Antibody Fv variants against a Clostridium pasteurianum glutaredoxin-like protein

The starting design is an antibody Fv that sits across several loops and neighboring helices of its target, the uncharacterized 8.6 kDa glutaredoxin-like protein from the rubredoxin operon of Clostridium pasteurianum.

Target: MIKIYSTPTCPWCKKTKEYLKSKNIDFVDVNVADDMKEREEMRSLSKQSGVPVINIDGNIIVGFNKAEIDKLIEK

Starting design: VH: EVQLVQSGAEVKKPGESLKISCKGSGYTFTDYLIGWVRQMPGKGLEWMGMIYPDDSEIYYSEKFKVQVTISADKSISTAYLQWSSLKASDTAMYYCARVTVNWFSPIDYWGQGTLVTVSS VL: DIVMTQTPLSLSVTPGQPASISCRSSQSLLYYGLGSVLHWYLQKPGQSPQLLIYEVSLRASGVPDRFSGSGSGTDFTLKISRVEAEDVGVYYCMQSLQYPFTFGQGTKVEIK

Co-folded model of the target and the binder:
């Protein structure tokens, strides 16, 4: 399961979602601007407050790190 | 280990061109932004702009947009800062800087700096 | 552009004494409920800047706990509880909330 923590105004979040869509990969998009519970979950998992944060089967990626994303989705 | 290694110091005359480099190693170069910071002698730090090497998109500070050209060659993990015609006022230390591709990110690694001296 | 204003611009501190540096932004650095986007850098003599504090109060790896940051919105403070000789240099605050990123003018800390 893939989960993306994002905000509406984050251009790197948009690039991340577009990249995964281009690879036909399903994900849950969580808007942390509107959801305090999910915001605190993101901070707990990533130990920082920036977006995007990407959770790929328990593996946490901070930012649009394309090579790290590829490594985790290609296995 | 993450390293940003810059090209050596330059002594130039006004009107000359110059291209300085910043080579990233120890990480996937296209996963991060590379920025440039100017420090004039005895002065503070100024953000000049940055490039996303993956797609070559450049984000200039308006002050520097017509003064310099920022570029990258991702095949050799190198970013560049370039002047077509140097001025004496371009005399400064120039640092390259790594920035995570997310919002909030600080600059997490800095190059050693390249001193550019422009004098007649 | 967001203007960052530091005070004081210079400090002369007896070793072992505390130091405090203020940074004020021309507009709020809050980003939704995620916090203020304010970082601190130290440039030691003859060296490149190095990250000291990020996101107002989080210490970068290897930074001693005598360094602490606080503040929110437009007003931020860096404190050194006991200044040591190795803390000499110029301290800069920086915002990365919006482009272009901007630095404060710097605060020079000297031992005396």
């Amino acid at each position: 399961m893939i989960k993306i923590y994002s905000t509406p105004t984050c251009p790197w979040c948009k690039k991340t979602k577009e990249y995964l869509k281009s690879k036909n990969i399903d994900f849950v998009d969580v808007n942390v601007a509107d959801d305090m519970k999910e915001r605190e979950e993101m901070r707990s998992l990533s130990k920082q407050s920036g977006v995007p944060v990407i959770n790929i089967d328990g593996n946490i990626i901070v930012g649009f790190n394309k090579a790290e994303i590829d490594k985790l989705i290609e296995k | 280990e993450v390293q940003l290694v810059q090209s050596g110091a330059e002594v130039k005359k006004p009107g000359e061109s110059l291209k300085i480099s910043c080579k990233g190693s120890g990480y996937t170069f296209t996963d991060y932004l590379i920025g440039w910071v100017r420090q004039m002698p005895g002065k503070g730090l100024e953000w000049m702009g940055m490039i996303y090497p993956d797609d070559s998109e450049i984000y200039y500070s308006e002050k520097f947009k017509v003064q310099v050209t920022i570029s990258a060659d991702k095949s050799i993990s190198t970013a560049y800062l370039q002047w077509s015609s140097l001025k004496a006022s371009d005399t400064a230390m120039y640092y390259c800087a790594r920035v995570t591709v997310n919002w909030f990110s600080p600059i997490d690694y800095w190059g050693q700096g390249t001193l550019v001296t422009v004098s007649s | 552009d967001i203007v960052m204003t530091q005070t004081p611009l210079s400090l002369s501190v007896t070793p072992g004494q505390p130091a405090s540096i203020s940074c004020r932004s021309s507009q709020s650095l809050l980003y939704y409920g995620l916090g203020s986007v304010l970082h601190w850098y130290l440039q030691k003599p003859g060296q490149s800047p190095q990250l000291l504090i990020y996101e107002v109060s989080l210490r970068a790896s290897g930074v001693p706990d005598r360094f602490s940051g606080s503040g929110s919105g437009t007003d931020f403070t860096l404190k050194i509880s006991r200044v040591e000789a190795e803390d000499v240099g110029v301290y800069y605050c920086m915002q990365s909330l919006q482009y272009p990123f901007t630095f404060g003018q710097g605060t020079k800390v000297e031992i005396k």

Numbering is sequential along each chain. Binder residues carry VH or VL, and all others belong to the target. Every structure and every shift in binding here is a prediction, not a measurement.

CDR-H3 lies at the center, where VH V101 and VH W103 make backbone-to-backbone hydrogen bonds with F64 and V51, respectively. Nonpolar and aromatic VH side chains gather around W12. VH D31 meets the stretch from N65 to A67, while VH D54 and VH D55 form salt bridges with K66 and K15. CDR-L1 covers T7 to T9 and reaches the helix bearing R39 and R43. Each step modifies the baseline, meaning the best design so far.

1. The binder with VH D31→N/VH W103→P is predicted to underperform the baseline by a wide margin. The asparagine bonds to N65 instead of the K66 and A67 backbone. Proline, which has no backbone NH to donate, loses the hydrogen bond with V51 and only grazes W12. The backbone bond from VH V101 to F64 also goes. This step cannot divide the blame, and neither change is kept.

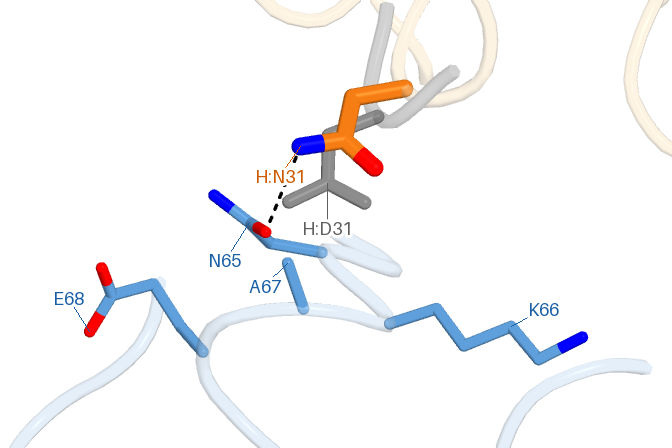
VH D31→N beside N65, K66, A67 and E68, with the old side chain gray, the new one orange and target residues blue. Throughout, dashed lines are the polar contacts of just the one model drawn; a bond that most other predictions lack is treated as absent in the text.

2. The VL Y32→D variant's modelled grip is about as tight as before. This CDR-L1 tyrosine rests against T7, P8 and A33 and hydrogen-bonds to T9, whereas aspartate makes only glancing contact. New contacts elsewhere, including VH T100 against V62, may compensate. The baseline stands.

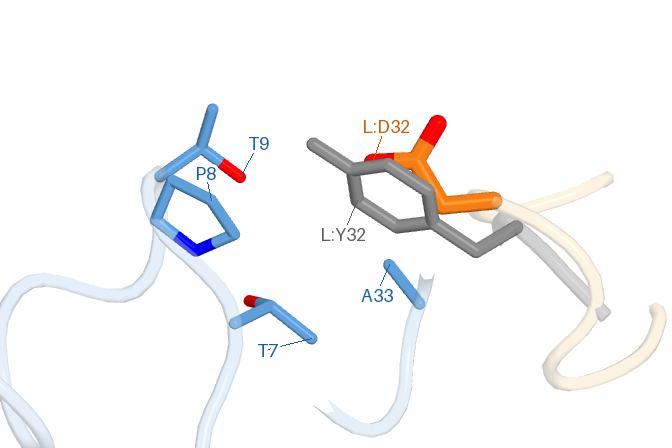
VL Y32→D beside T7, P8, T9 and A33.

3. Of the baseline and the VH D31→E variant, the better predicted binder is the baseline. Glutamate keeps the charge of this CDR-H1 residue but trades the bonds to the K66 and A67 backbone for one to N65. Its longer side chain also brings that charge near E68, where repulsion may add to the cost. Aspartate stays.

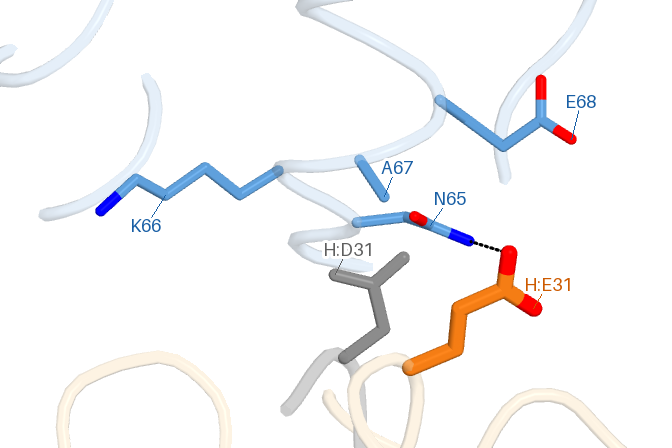
VH D31→E beside N65, K66, A67 and E68.

4. By the model's reckoning, VH D31→N alone gives a weaker binder than the baseline and is dropped. Although similar in size to aspartate, asparagine bonds to N65 and lets go of the K66 and A67 backbone, which suggests that this backbone contact matters. The loss is smaller than in step 1, so the proline probably did additional harm there.

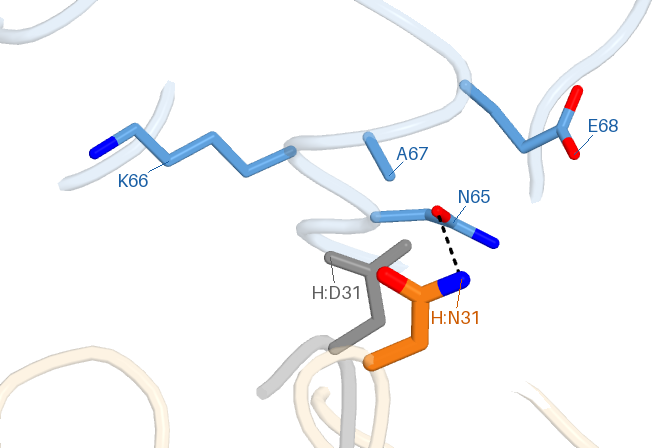
VH D31→N beside N65, K66, A67 and E68.

5. The binder with VH I58→T roughly matches the baseline in predicted binding. Neither side chain at this CDR-H2 position keeps in contact with the target. A hydrogen bond from the VL G33 backbone to R39 disappears without evident cost. The change is not carried forward.

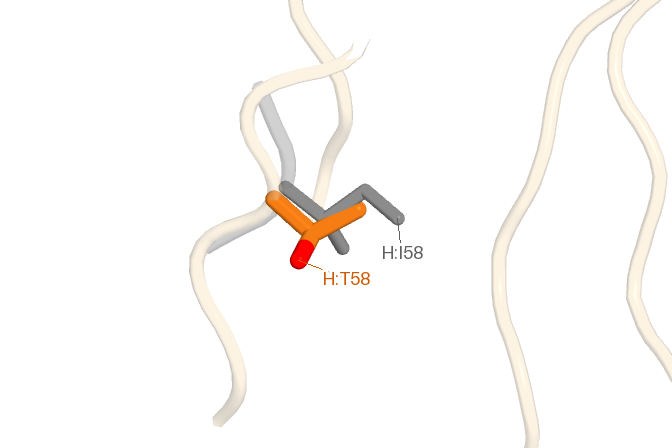
VH I58→T, with no target residue near enough to draw.

6. The VH S105→Y variant's predicted grip on the target is tighter than before. Serine at this CDR-H3 position makes no lasting contact, but tyrosine reaches W12, lying against it and hydrogen-bonding to it. Fuller coverage of that large indole ring plausibly explains the gain. VL L34 also picks up contact with T7, S49 and V51, while VH V101 loses its packing against F64. This variant becomes the baseline.

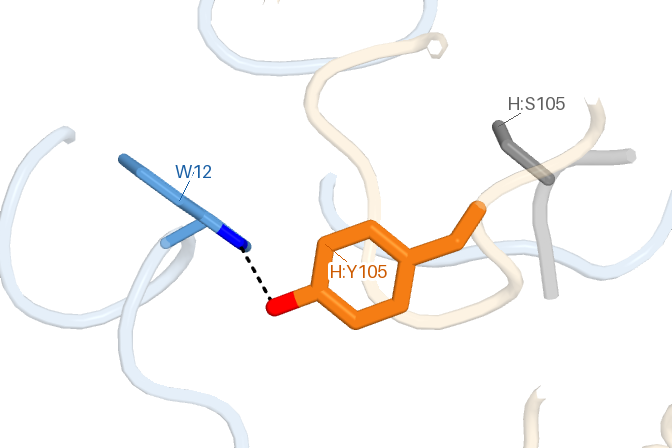
VH S105→Y beside W12.

7. Between the baseline and the VH V101→T/VL G35→A variant, the better predicted binder is the variant. Threonine has valine's branched shape and keeps the W12 contact and the backbone pairing with F64. It also nestles against F64 and offers its hydroxyl to that residue's backbone. The alanine in CDR-L1 only brushes R43 and S49. Meanwhile VH N102 gains a hydrogen bond to Q48 and contact with G50. Neither change can be credited alone, and both enter the baseline.

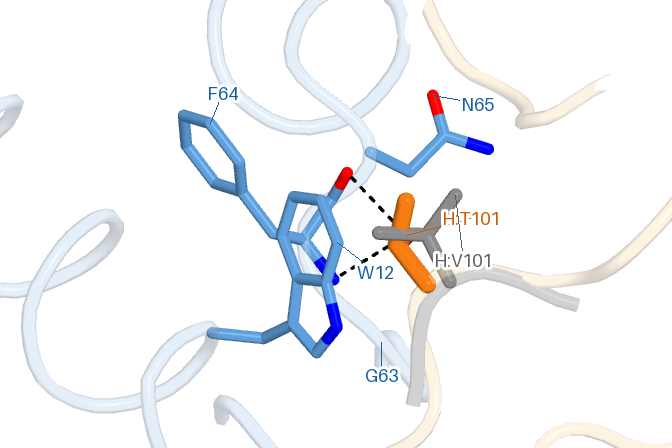
VH V101→T beside W12, G63, F64 and N65.

8. The model rates the VL L34→Q variant about as good a binder as the baseline. Leucine lies against V32 and R39, with its backbone bonded to R43, while glutamine merely skims R43. VL Y32 takes over the V32 and R39 contacts, so CDR-L1 may absorb the loss by rearranging. Leucine stays.

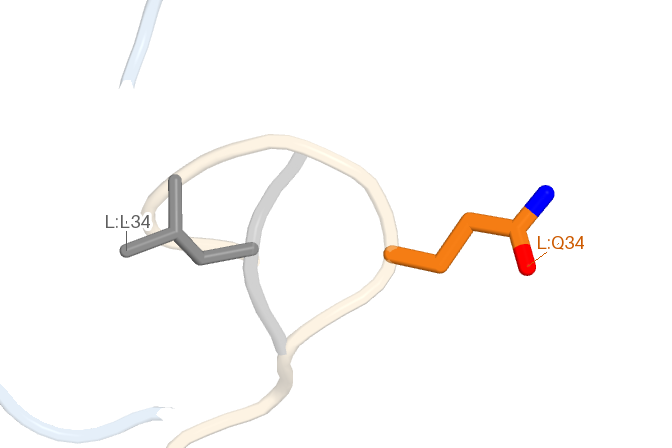
VL L34→Q, with the old binder laid onto the new pose and no target residue near enough to draw.

9. The binder with VH T101→A is predicted to underperform the baseline. Alanine still touches W12 and F64 and keeps the backbone pairing, but lacks the hydroxyl that bonds to F64. Further along the loop, VH N102 loses Q48 and G50, and VH W103 loses its packing against V51. The cost may therefore lie in how the whole loop sits. Threonine stays.

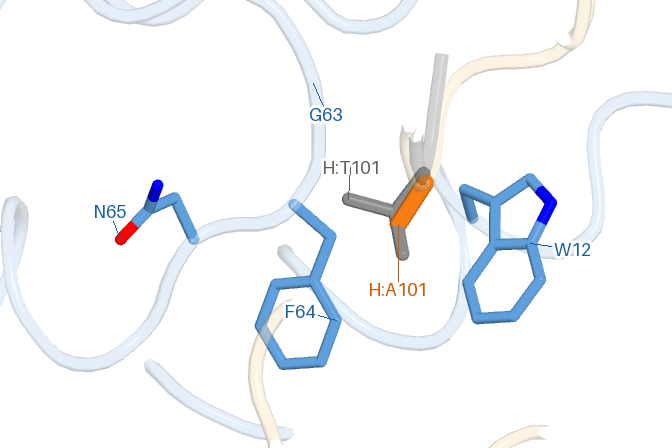
VH T101→A beside W12, G63, F64 and N65.

10. The VH W103→V variant's computed grip is tighter than before. Valine gives up tryptophan's contact with P11 but still fits against C10 and V51 and keeps the backbone bond with V51. A compact nonpolar side chain seems to be enough here, and may be easier to seat. The hydrogen bond to T9 passes from VL Y31 to VL Y32. This variant becomes the baseline.

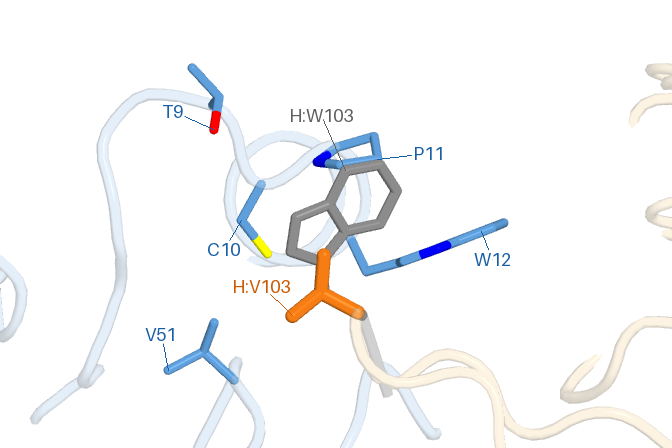
VH W103→V beside T9, C10, P11, W12 and V51.

11. Of the baseline and the VH I58→T/VL A35→G variant, neither is clearly the better predicted binder. The VH position still does not engage the target, and glycine gives up only a faint touch on S49. The CDR-L1 backbone gains bonds to R43 and S49 while VL E55 loses its bond to S49, perhaps an even trade. Neither change is kept.

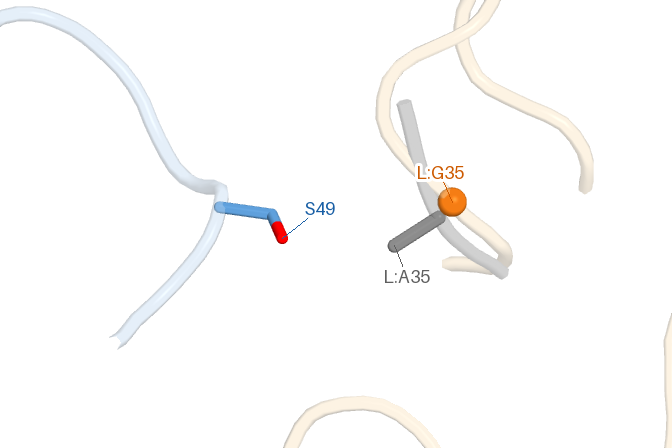
VL A35→G beside S49.

12. By the model's reckoning, the VH F104→T variant binds about as well as the baseline. The CDR-H3 phenylalanine lies over S49 and G50, whereas threonine hardly reaches G50. VL E55 exchanges a bond to S49 for one to the G50 backbone. The ring appears dispensable, though it stays in the baseline.

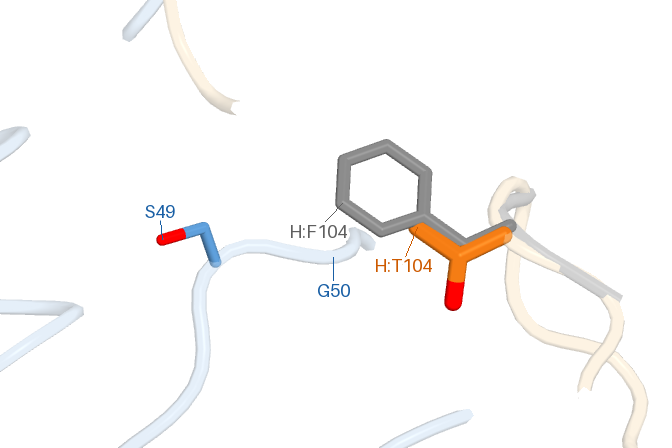
VH F104→T beside S49 and G50.

13. The binder with VH T101→A, now made alongside VH V103, is predicted to roughly match the baseline. Alanine loses the hydroxyl bond and the packing against F64, but keeps W12 and the backbone pairing. Unlike in step 9, the neighboring CDR-H3 contacts survive, which suggests that threonine's value depends on the rest of the loop. The baseline stands.

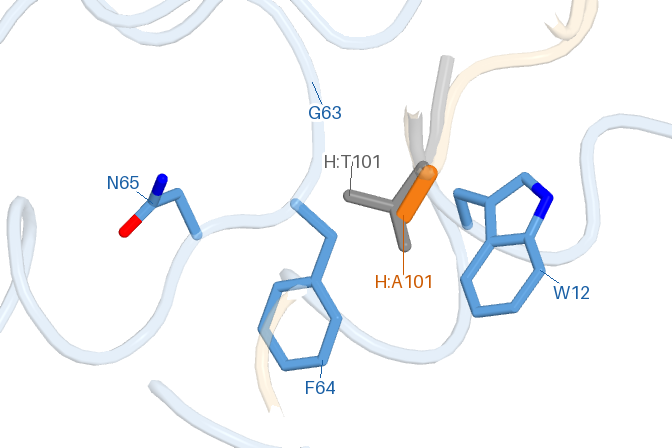
VH T101→A beside W12, G63, F64 and N65.

14. The VH Y32→H variant's expected grip is not appreciably tighter or looser than before. Either ring at this CDR-H1 position only grazes N65, so little seems to be at stake. A new salt bridge from VH E57 to K15 brings no clear benefit, and tyrosine stays.

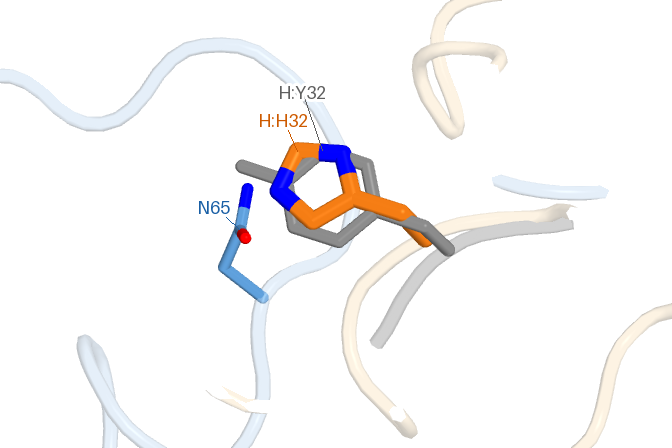
VH Y32→H beside N65.

15. Between the baseline and the VH T101→V variant, the prediction favors neither. Valine keeps the contacts with W12 and F64 and the backbone pairing, giving up the hydroxyl bond. That bond thus looks optional in this setting. Taken with step 11, this leaves the gain in step 7 without a single clear source. Threonine stays.

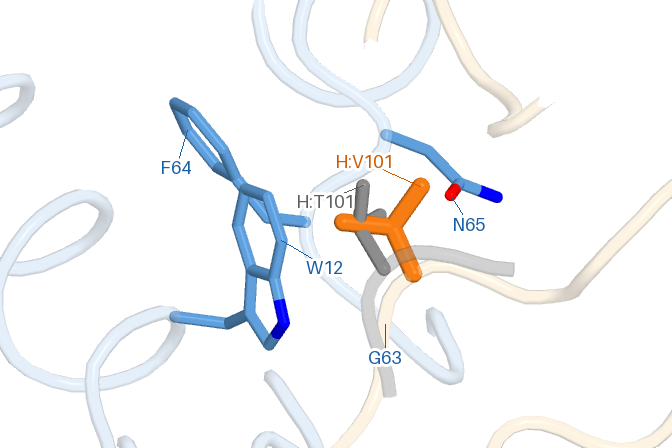
VH T101→V beside W12, G63, F64 and N65.

16. The model puts the VH D31→Q variant about level with the baseline. Glutamine loses the bond to A67 but still lies against N65 and K66 and bonds to the K66 backbone. Asparagine and glutamate both lost that bond, so it may matter more than charge, although they were tried on an earlier baseline. Aspartate stays.

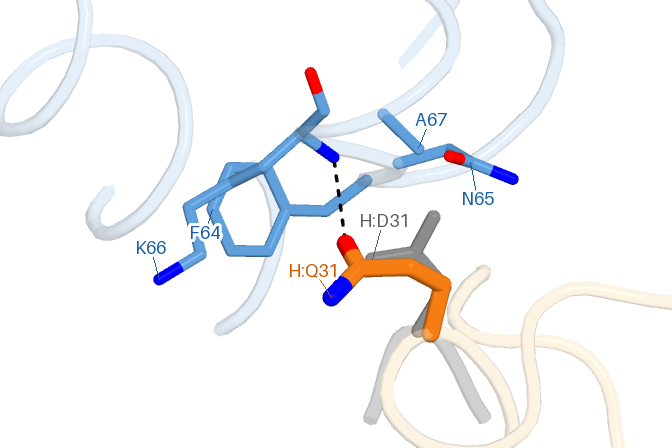
VH D31→Q beside F64, N65, K66 and A67.

17. The binder with VH F104→Q/VH Y105→W is predicted to underperform the baseline slightly. Glutamine retains only a light touch on G50. Tryptophan meets both P11 and W12 but lacks tyrosine's hydrogen bond to W12. Since removing the phenylalanine was tolerated in step 12, that missing bond is a plausible cause, but the two changes are not tested separately. Neither is kept.

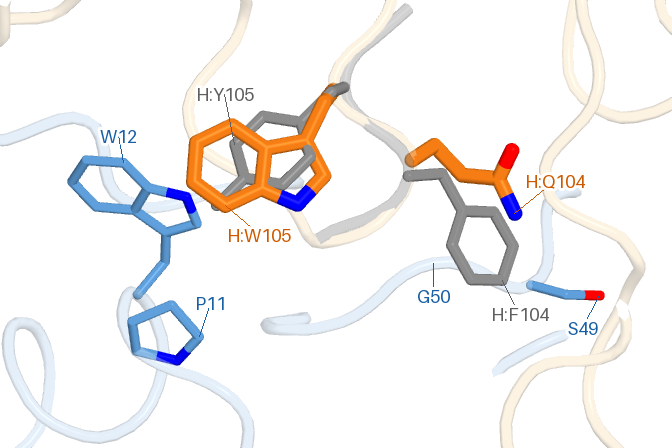
VH F104→Q/VH Y105→W beside P11, W12, S49 and G50.

The best design overall comes from step 10. It carries VH V101→T/VH W103→V/VH S105→Y/VL G35→A and is predicted to bind far better than the start, with a confidently modelled interface.

Final design: VH: EVQLVQSGAEVKKPGESLKISCKGSGYTFTDYLIGWVRQMPGKGLEWMGMIYPDDSEIYYSEKFKVQVTISADKSISTAYLQWSSLKASDTAMYYCARVTTNVFYPIDYWGQGTLVTVSS VL: DIVMTQTPLSLSVTPGQPASISCRSSQSLLYYGLASVLHWYLQKPGQSPQLLIYEVSLRASGVPDRFSGSGSGTDFTLKISRVEAEDVGVYYCMQSLQYPFTFGQGTKVEIK

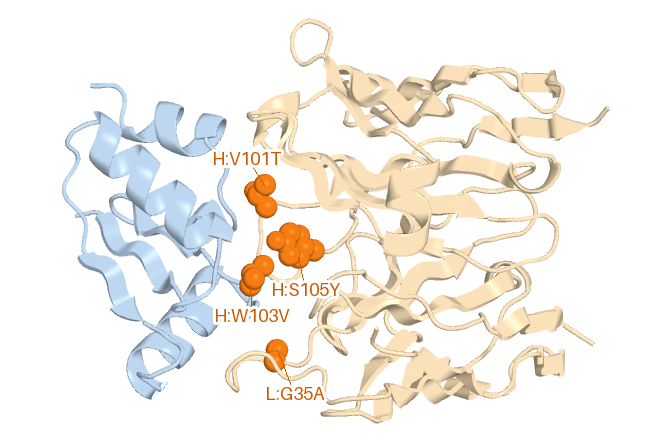
The whole final complex, with the target pale blue, the binder pale orange and side chains that differ from the start as orange spheres.

Against this target, the predictions favor a CDR-H3 whose backbone pairs with V51 and F64 while its side chains help enclose W12. Of the residues tried, compact, nonpolar valine does best at VH 103, and tyrosine suits VH 105, offering W12 both a ring and a hydrogen bond. VH 101 takes a small branched residue, threonine or valine, with alanine tolerated only in some settings. VH 31 favors a side chain that bonds to the K66 backbone, as aspartate and glutamine do.

The salt bridges from VH D54 and VH D55 persist, though no step tests them. VL 32, VL 34 and VH 104 contact the target but each tolerates a polar replacement, and the changes tried at VH 32 and VH 58 make little difference. The predictions argue against proline at VH 103, asparagine or glutamate at VH 31 and, more mildly, glutamine at VH 104 paired with tryptophan at VH 105.